The binder covers a mostly helical surface of the DUF6455 domain-containing protein from Roseibium, where methionines and other nonpolar side chains lie among charged ones, with a loop alongside. It meets this surface with its third and fourth helices.

Target sequence: MGWIDRMNERAALMGRMLETIDAMDPEQQGHSLARGLRTASGNCMNCKNAEACARWLDEHPEGTGMAPEICLNRTLFASWKKN

Starting minibinder, 81 residues: PIEEIFEEFKRKFKELAKNGTKEEVIEAIEELKKVLMEYADKEEVKEALEFTIALAKQNPKIALHLAAEYIDYFYEKIKSQ

The predicted pose of the binder on its target:
Amino acid sequence: MGWIDRMNERAALMGRMLETIDAMDPEQQGHSLARGLRTASGNCMNCKNAEACARWLDEHPEGTGMAPEICLNRTLFASWKKN
Amino acid sequence: PIEEIFEEFKRKFKELAKNGTKEEVIEAIEELKKVLMEYADKEEVKEALEFTIALAKQNPKIALHLAAEYIDYFYEKIKSQ
Repeated sequence: MGWIDRMNERAALMGRMLETIDAMDPEQQGHSLARGLRTASGNCMNCKNAEACARWLDEHPEGTGMAPEICLNRTLFASWKKN
Repeated sequence: PIEEIFEEFKRKFKELAKNGTKEEVIEAIEELKKVLMEYADKEEVKEALEFTIALAKQNPKIALHLAAEYIDYFYEKIKSQ
């Protein structure tokens, strides 16, 4: 699997994660969100738990409030959710 | 000048976030990638913008926010040369 395929996998997983935990509020725009997205992207590219991440996402089709404990972005994504 | 080009992309991204299709968003981010390839490190631009385009396939609105962040990021790098 080449670098491009790994990148596509990690971008899709990040997007799925944000949808699953409902952390995609477009009204929460701002420079802090945008900067955080670059950090989150790097964490997903370096993550060693992609298979477990995909399995967790498959197990939560109805959504949930929080990313799994294995997610490097758990706290960062939580900070994007509306109180 | 390059500043005006980047501001036009930011305006386009704001409009696309409101009413753009996924395909329009992806096309716009690919256009940004081509422009950045002319001014910044080609490998760094590819890594950043290809991830952003892949994210747009899943969530175009989030991807537009990331693309805007990369405009600021690369503009600062270009200025420091």

All structures and effects on binding are computed, and none has been tested experimentally. Each variant makes replacements in the binder and is compared with the best design so far.

## Variant 1

What do K61->V and E69->L, both in helix 4, do to binding?

Prediction: The pair is predicted to weaken binding greatly. E69 lies against target A34, R35 and R38 and forms a salt bridge with R38, whereas leucine holds no lasting contact. Position 61 has none before or after, so losing the glutamate is the likelier cause.

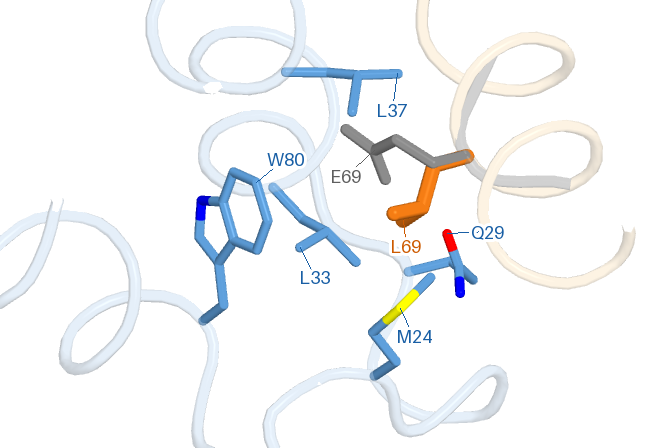
E69->L near target M24, L33 and L37, with the old binder laid onto the new pose (old side chain gray, new orange, target residues blue). Here and below, any dashes link polar atoms that lie close in one sampled model; the text goes by what most predictions agree on, which may be fewer bonds.

## Variant 2

How does L66->F in helix 4 fare?

Prediction: It is predicted to be neutral and is not kept. Leucine touches target L37 and R38, while the larger ring reaches M14, L37 and W80. The binder shifts: its E44 gains a salt bridge with target R38, but its E69 leaves target A34 and R35. Gains and losses may cancel.

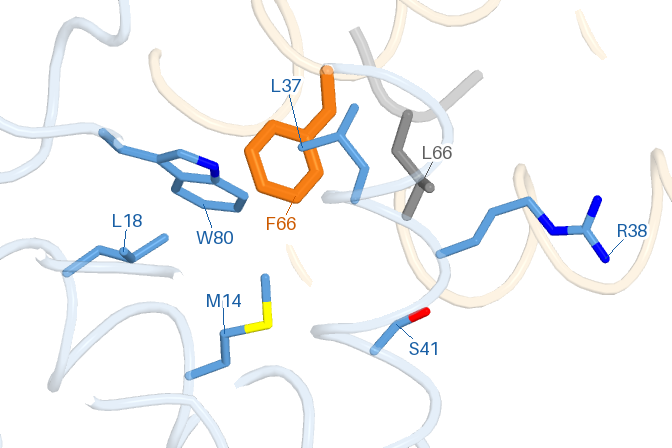
L66->F among target M14, L37, R38 and W80.

## Variant 3

What follows from reversing a charge with E69->K?

Prediction: Predicted binding is much weaker. The salt bridge with target R38 disappears, and lysine only grazes target A34. Beside the target's R35 and R38, a positive side chain probably turns attraction into repulsion.

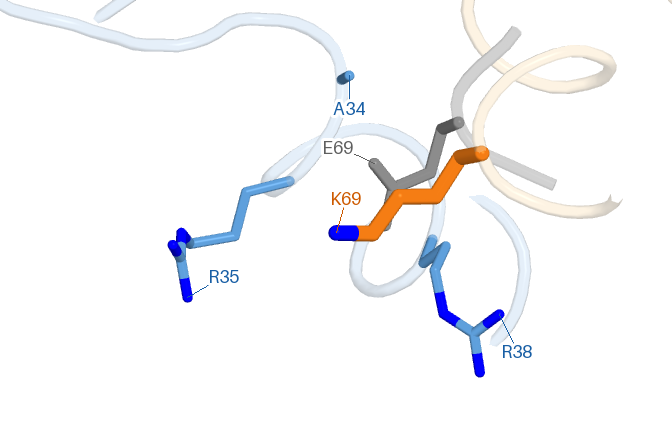
E69->K beside target A34, R35 and R38.

## Variant 4

How do F51->W and Q58->S in helix 3 affect binding?

Prediction: The calculation disfavors them. Tryptophan keeps most of phenylalanine's contacts and hydrogen bonds to target S41, but loses target M14. The short serine gives up glutamine's hydrogen bond to target E19 and its contact with G15 and R16. Either replacement could be responsible.

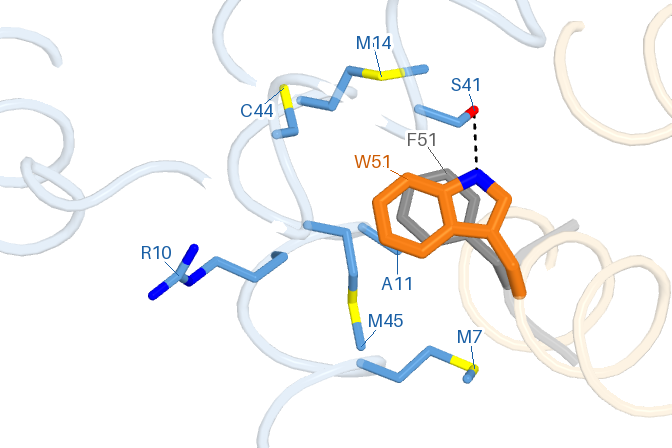
F51->W among target M7, M14, S41 and M45.

## Variant 5

What about E47->M in helix 3 with N59->Q in the following loop?

Prediction: Predicted binding is about the same, and the starting design stays. Methionine rests on target W3 as glutamate did. Glutamine keeps target M24 and adds a hydrogen bond to the backbone of target G15, without evident net benefit.

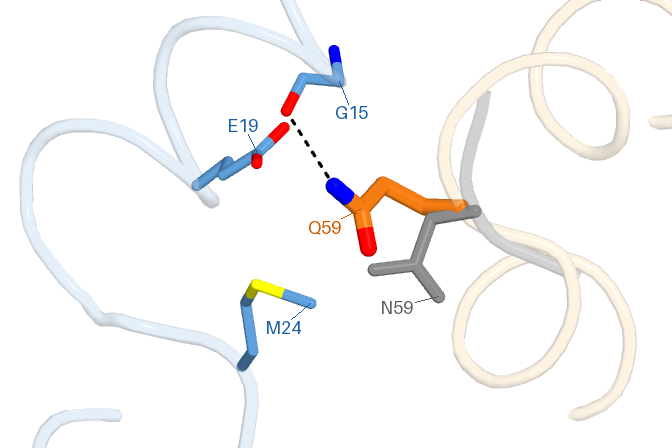
N59->Q near target G15, E19 and M24.

## Variant 6

What happens with E50->M and F51->D in helix 3?

Prediction: By the model, this variant is far less likely to bind. Beforehand, E50 touches target M7, and F51 nestles among target M7, R10, A11, M14, S41 and M45. The variant cannot be placed reliably, so its contacts are unknown. Burying a charged aspartate in that largely nonpolar pocket would plausibly be costly.

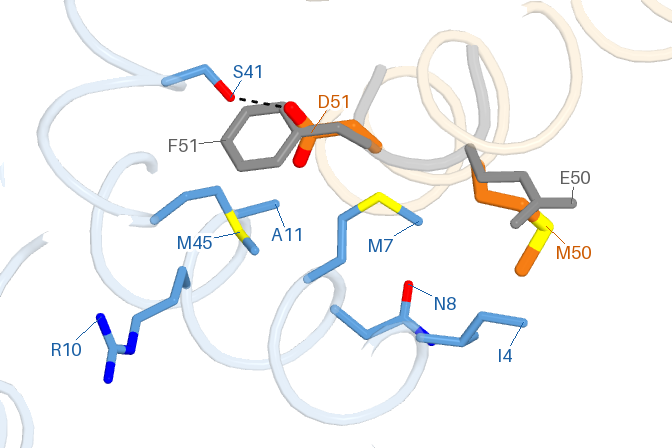
F51->D and E50->M with target M7, R10, A11 and M45.

## Variant 7

How does H65->I in helix 4 change binding?

Prediction: It is predicted to strengthen binding. Histidine only brushes target P26, A34 and L37, whereas isoleucine settles against these and L33. A branched hydrocarbon seems to fit this nonpolar patch better than a polar ring. This becomes the best design so far.

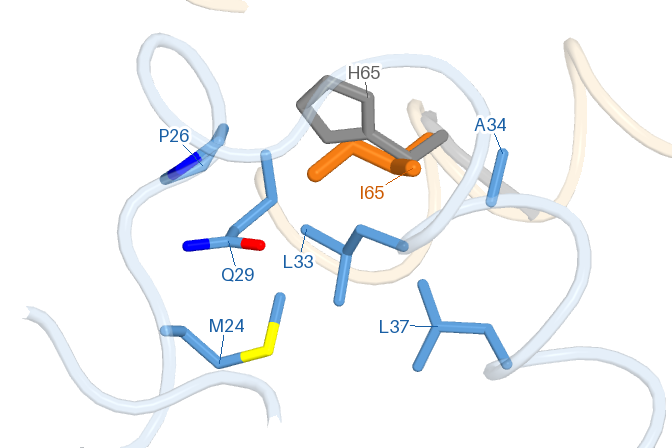
H65->I beside target P26, L33, A34 and L37.

## Variant 8

What do F51->V and L55->I do in helix 3?

Prediction: They are predicted to be strongly deleterious. F51 had filled its pocket and L55 had touched target A11, but now no dependable bound arrangement emerges. Valine may be too small for the pocket, and both new side chains branch near the backbone, which tends to destabilize helices.

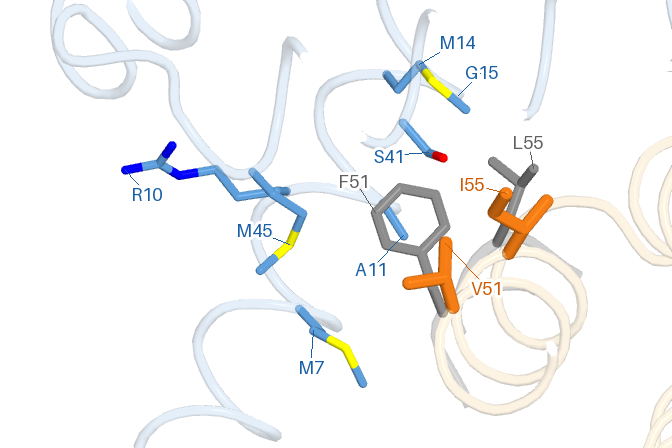
F51->V and L55->I with target M7, A11, M14 and M45.

## Variant 9

How does F51->R fare alongside I62->S in helix 4?

Prediction: The calculation strongly disfavors the pair. The binder's placement becomes uncertain, so only the old contacts offer clues. Arginine would bring charge into the phenylalanine's pocket, and serine would remove nonpolar bulk from target L18, M24 and L37.

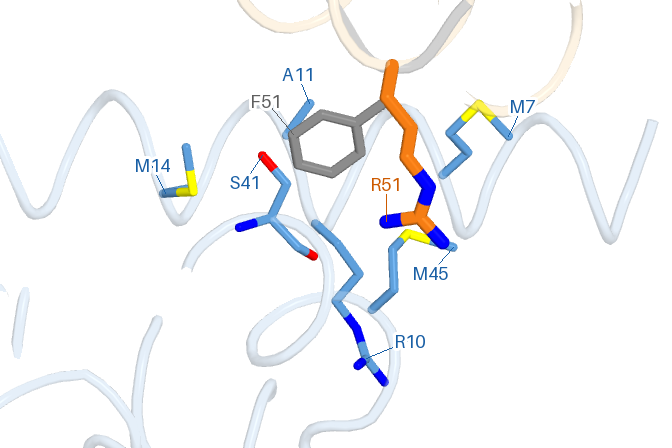
F51->R near target M7, R10, M14 and M45, with the variant laid onto the earlier design's pose.

## Variant 10

What comes of N59->K in the loop and I65->M in helix 4?

Prediction: Predicted binding is weaker. Lysine forms a salt bridge with target E19, which asparagine hardly reached, while methionine loses isoleucine's contact with target A34. An exposed salt bridge may not repay a looser nonpolar fit, though the two effects are not separated.

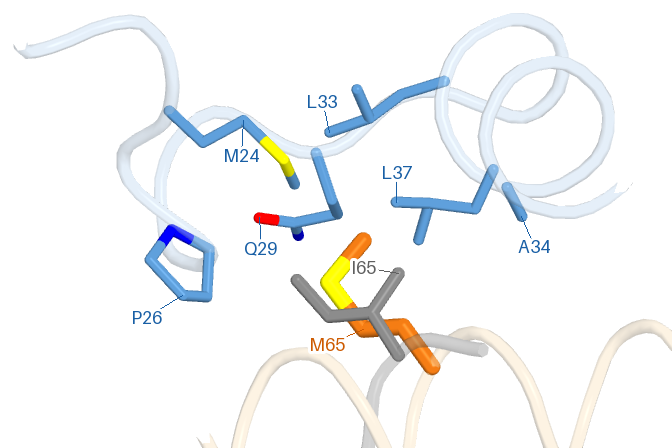
I65->M beside target P26, L33, A34 and L37.

## Variant 11

What is the effect of E50->Q and A54->G in helix 3?

Prediction: The pair is favored by the calculation and carried forward. Where glutamate touched only target M7, glutamine also reaches W3 and I4 and hydrogen bonds to N8. Glycine withdraws from target N8, perhaps making room for that bond. Binder K46, E47 and F51 gain contacts while I62 and I65 lose some, and neither replacement can be credited alone.

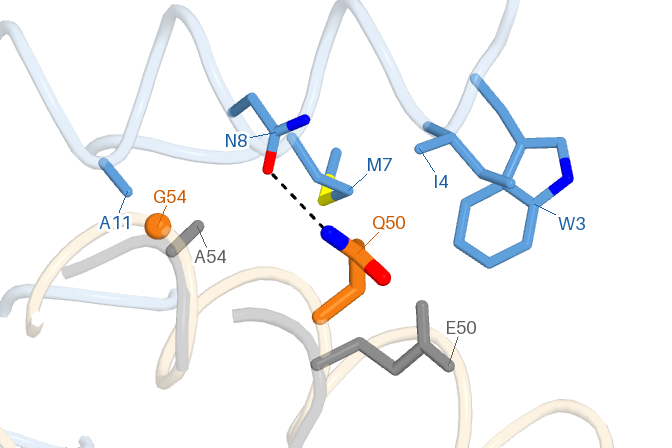
E50->Q and A54->G with target W3, I4, M7, N8 and A11.

## Variant 12

How does binding respond to I65->R?

Prediction: The replacement is predicted to weaken binding sharply. Arginine hydrogen bonds to the backbone of target P26 and touches L33, but abandons A34 and L37. Binder E69 also loses a salt bridge with target R35. The new bond apparently cannot make up for these losses.

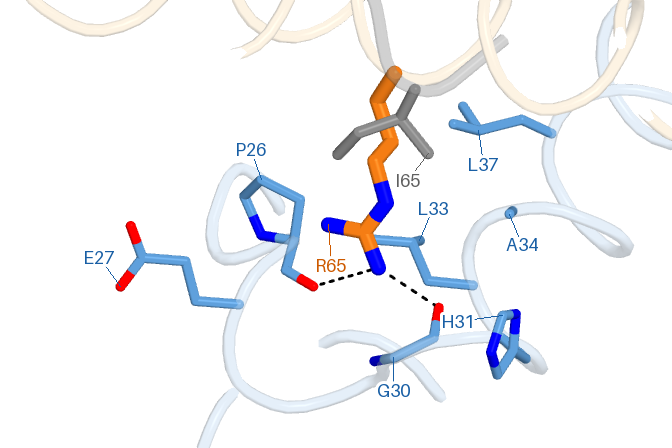
I65->R near target P26, L33, A34 and L37.

## Variant 13

What about K57->R in helix 3 with L66->M in helix 4?

Prediction: This variant is much less likely to bind, by the model. Position 57 skims target N8 either way. Methionine keeps target L37 but loses R38, and contacts with target W3, C44 and M45 vanish elsewhere. These changes only partly explain so large an effect.

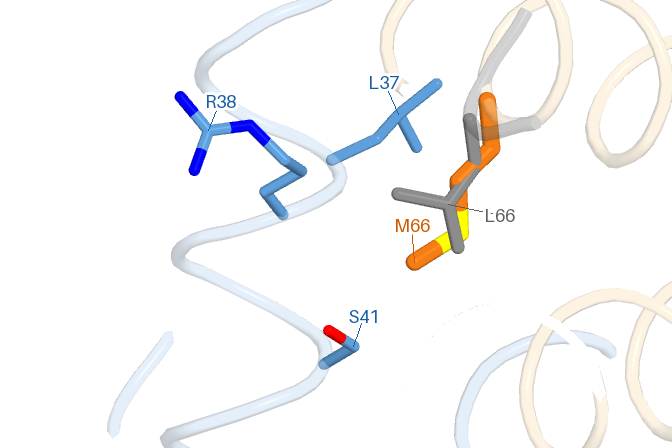
L66->M beside target L37, R38 and S41.

## Variant 14

How do G54->A in helix 3 and Y73->F in helix 4 fare?

Prediction: They are predicted to be deleterious. Phenylalanine lies against target R38 as tyrosine did. Alanine again presses on target N8, and the contacts that binder K46, E47 and F51 gained in variant 11 give way to others. Glycine may seat helix 3 better, but the missing tyrosine hydroxyl could also matter.

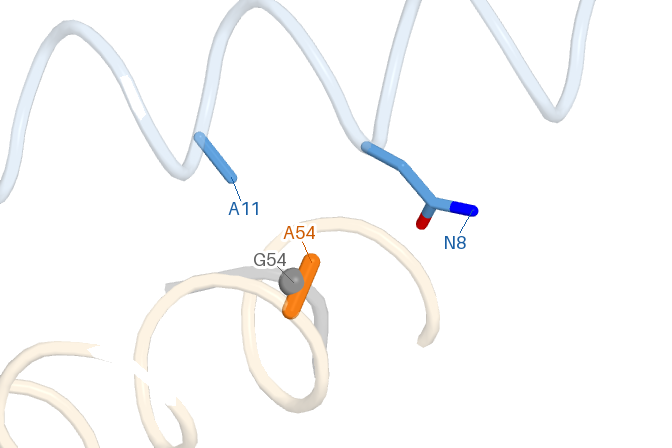
G54->A next to target N8 and A11.

## Variant 15

What happens with Q58->R in helix 3 and I62->R in helix 4?

Prediction: Predicted binding is stronger, and both are kept. R58 retains contact with target G15 and forms a salt bridge with E19, despite the like charge of target R16 nearby. R62 covers target M24 and L37 as isoleucine did, and adds a hydrogen bond to the backbone of A23. Arginine's long stem and polar tip may serve either site.

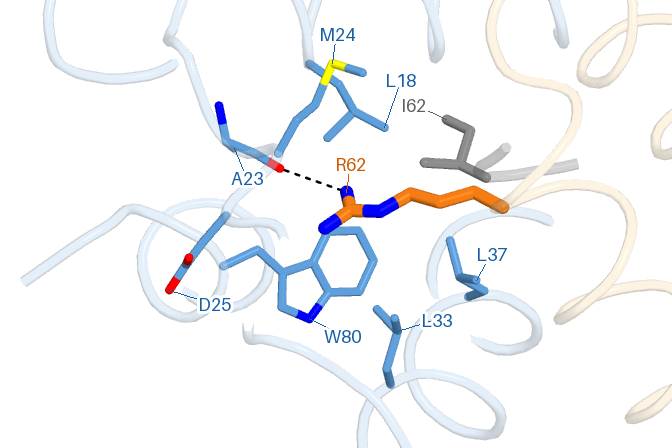
I62->R among target A23, M24, D25 and L37.

## Variant 16

What do K57->I and R62->N do?

Prediction: Together they are predicted to weaken binding. The shorter asparagine keeps target L37 but loses M24 and the bond to A23. Position 57 gives up only a glancing touch on target N8, so position 62 is the likelier cause.

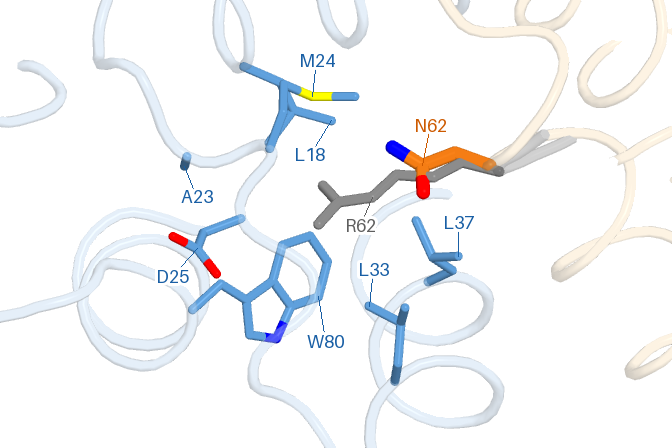
R62->N with target A23, M24 and L37.

## Variant 17

What follows from restoring two starting residues with Q50->E and R62->I?

Prediction: The calculation heavily disfavors this variant. Glutamate stays on target W3 and I4 but loses M7 and the hydrogen bond to N8. Isoleucine keeps target M24 and L37, yet its side chain cannot bond to A23. The lost hydrogen bonds probably matter, in unknown shares.

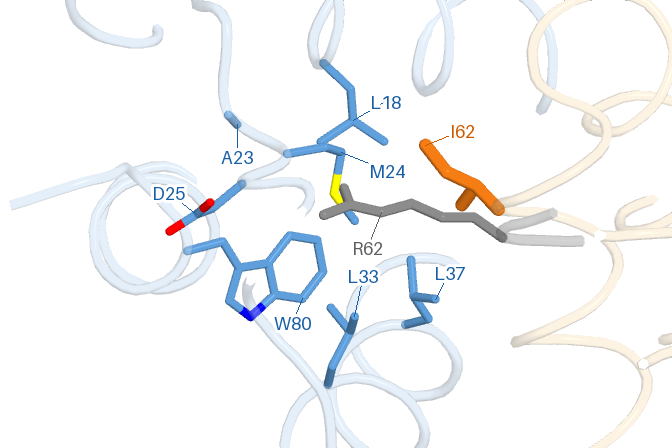
R62->I with target A23, M24 and L37.

## Variant 18

How does I2->L in helix 1 affect binding?

Prediction: It is predicted to be neutral and is not adopted. Neither side chain makes lasting contact with the target, which fits the lack of effect.

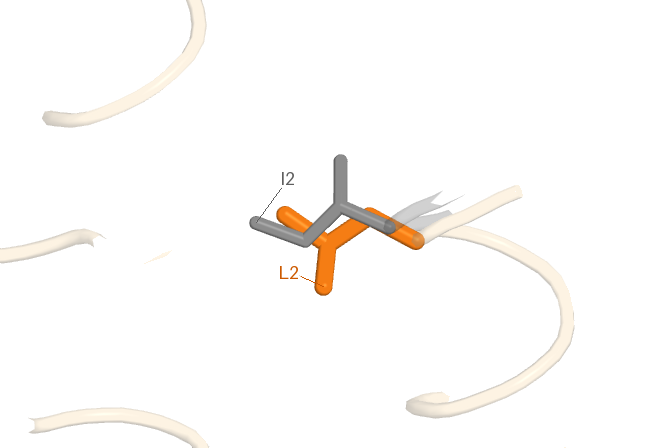
I2->L, with no target residue near enough to draw.

## Variant 19

What comes of A48->Y and F51->Y in helix 3?

Prediction: Predicted binding is far weaker. Y48 leans on target M45, which alanine scarcely reached, and Y51 keeps all of phenylalanine's contacts while adding target M7. The contacts do not explain the result, though crowding or a buried hydroxyl might.

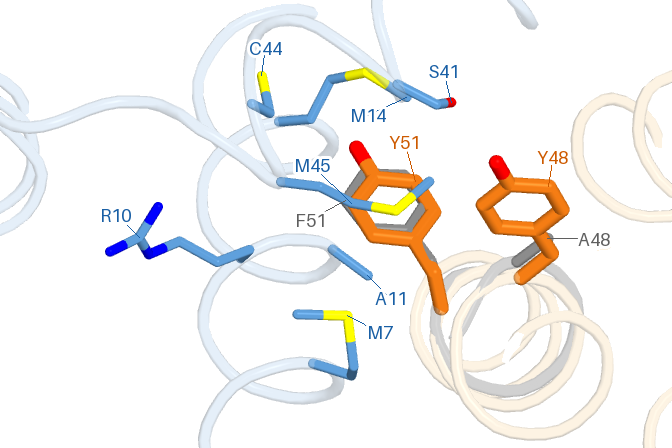
F51->Y and A48->Y among target M7, M14, S41, C44 and M45.

## What the target wants

The best design overall is variant 15, which carries E50->Q, A54->G, Q58->R, I62->R and H65->I. Its interface is modeled with confidence, and its predicted binding is much stronger than that of the starting design.

Final sequence: PIEEIFEEFKRKFKELAKNGTKEEVIEAIEELKKVLMEYADKEEVKEALQFTIGLAKRNPKRALILAAEYIDYFYEKIKSQ

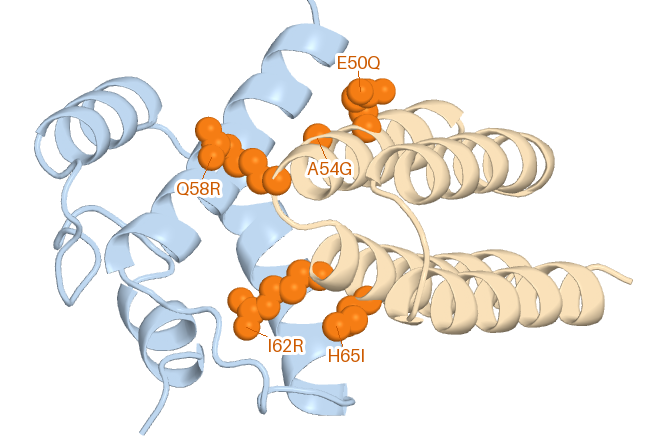
The whole final complex, with the target pale blue, the binder pale orange and side chains that differ from the start as orange spheres.

On binder helix 3, the predictions favor phenylalanine at 51, in the pocket around target A11, M14 and M45. Every variant that replaces it is disfavored, although each carries a second replacement. They also favor glutamine at 50 paired with glycine at 54 near target N8, and arginine at 58 paired with arginine at 62, reaching target E19 and the A23 backbone respectively.

On helix 4, single replacements give the clearest evidence: the calculation favors a branched nonpolar isoleucine at 65 against target A34 and L37, and a negative glutamate at 69 beside target R35 and R38. Binder L66, Y70 and Y73 also surround target R38, and phenylalanine is tolerated at 66.

The predictions argue against positive charge at binder positions 65 and 69, and, less directly, against short polar residues at 62 or any of the tested substitutes at 51. An extra hydrogen bond or salt bridge tends not to be favored when it comes at the cost of the existing nonpolar fit.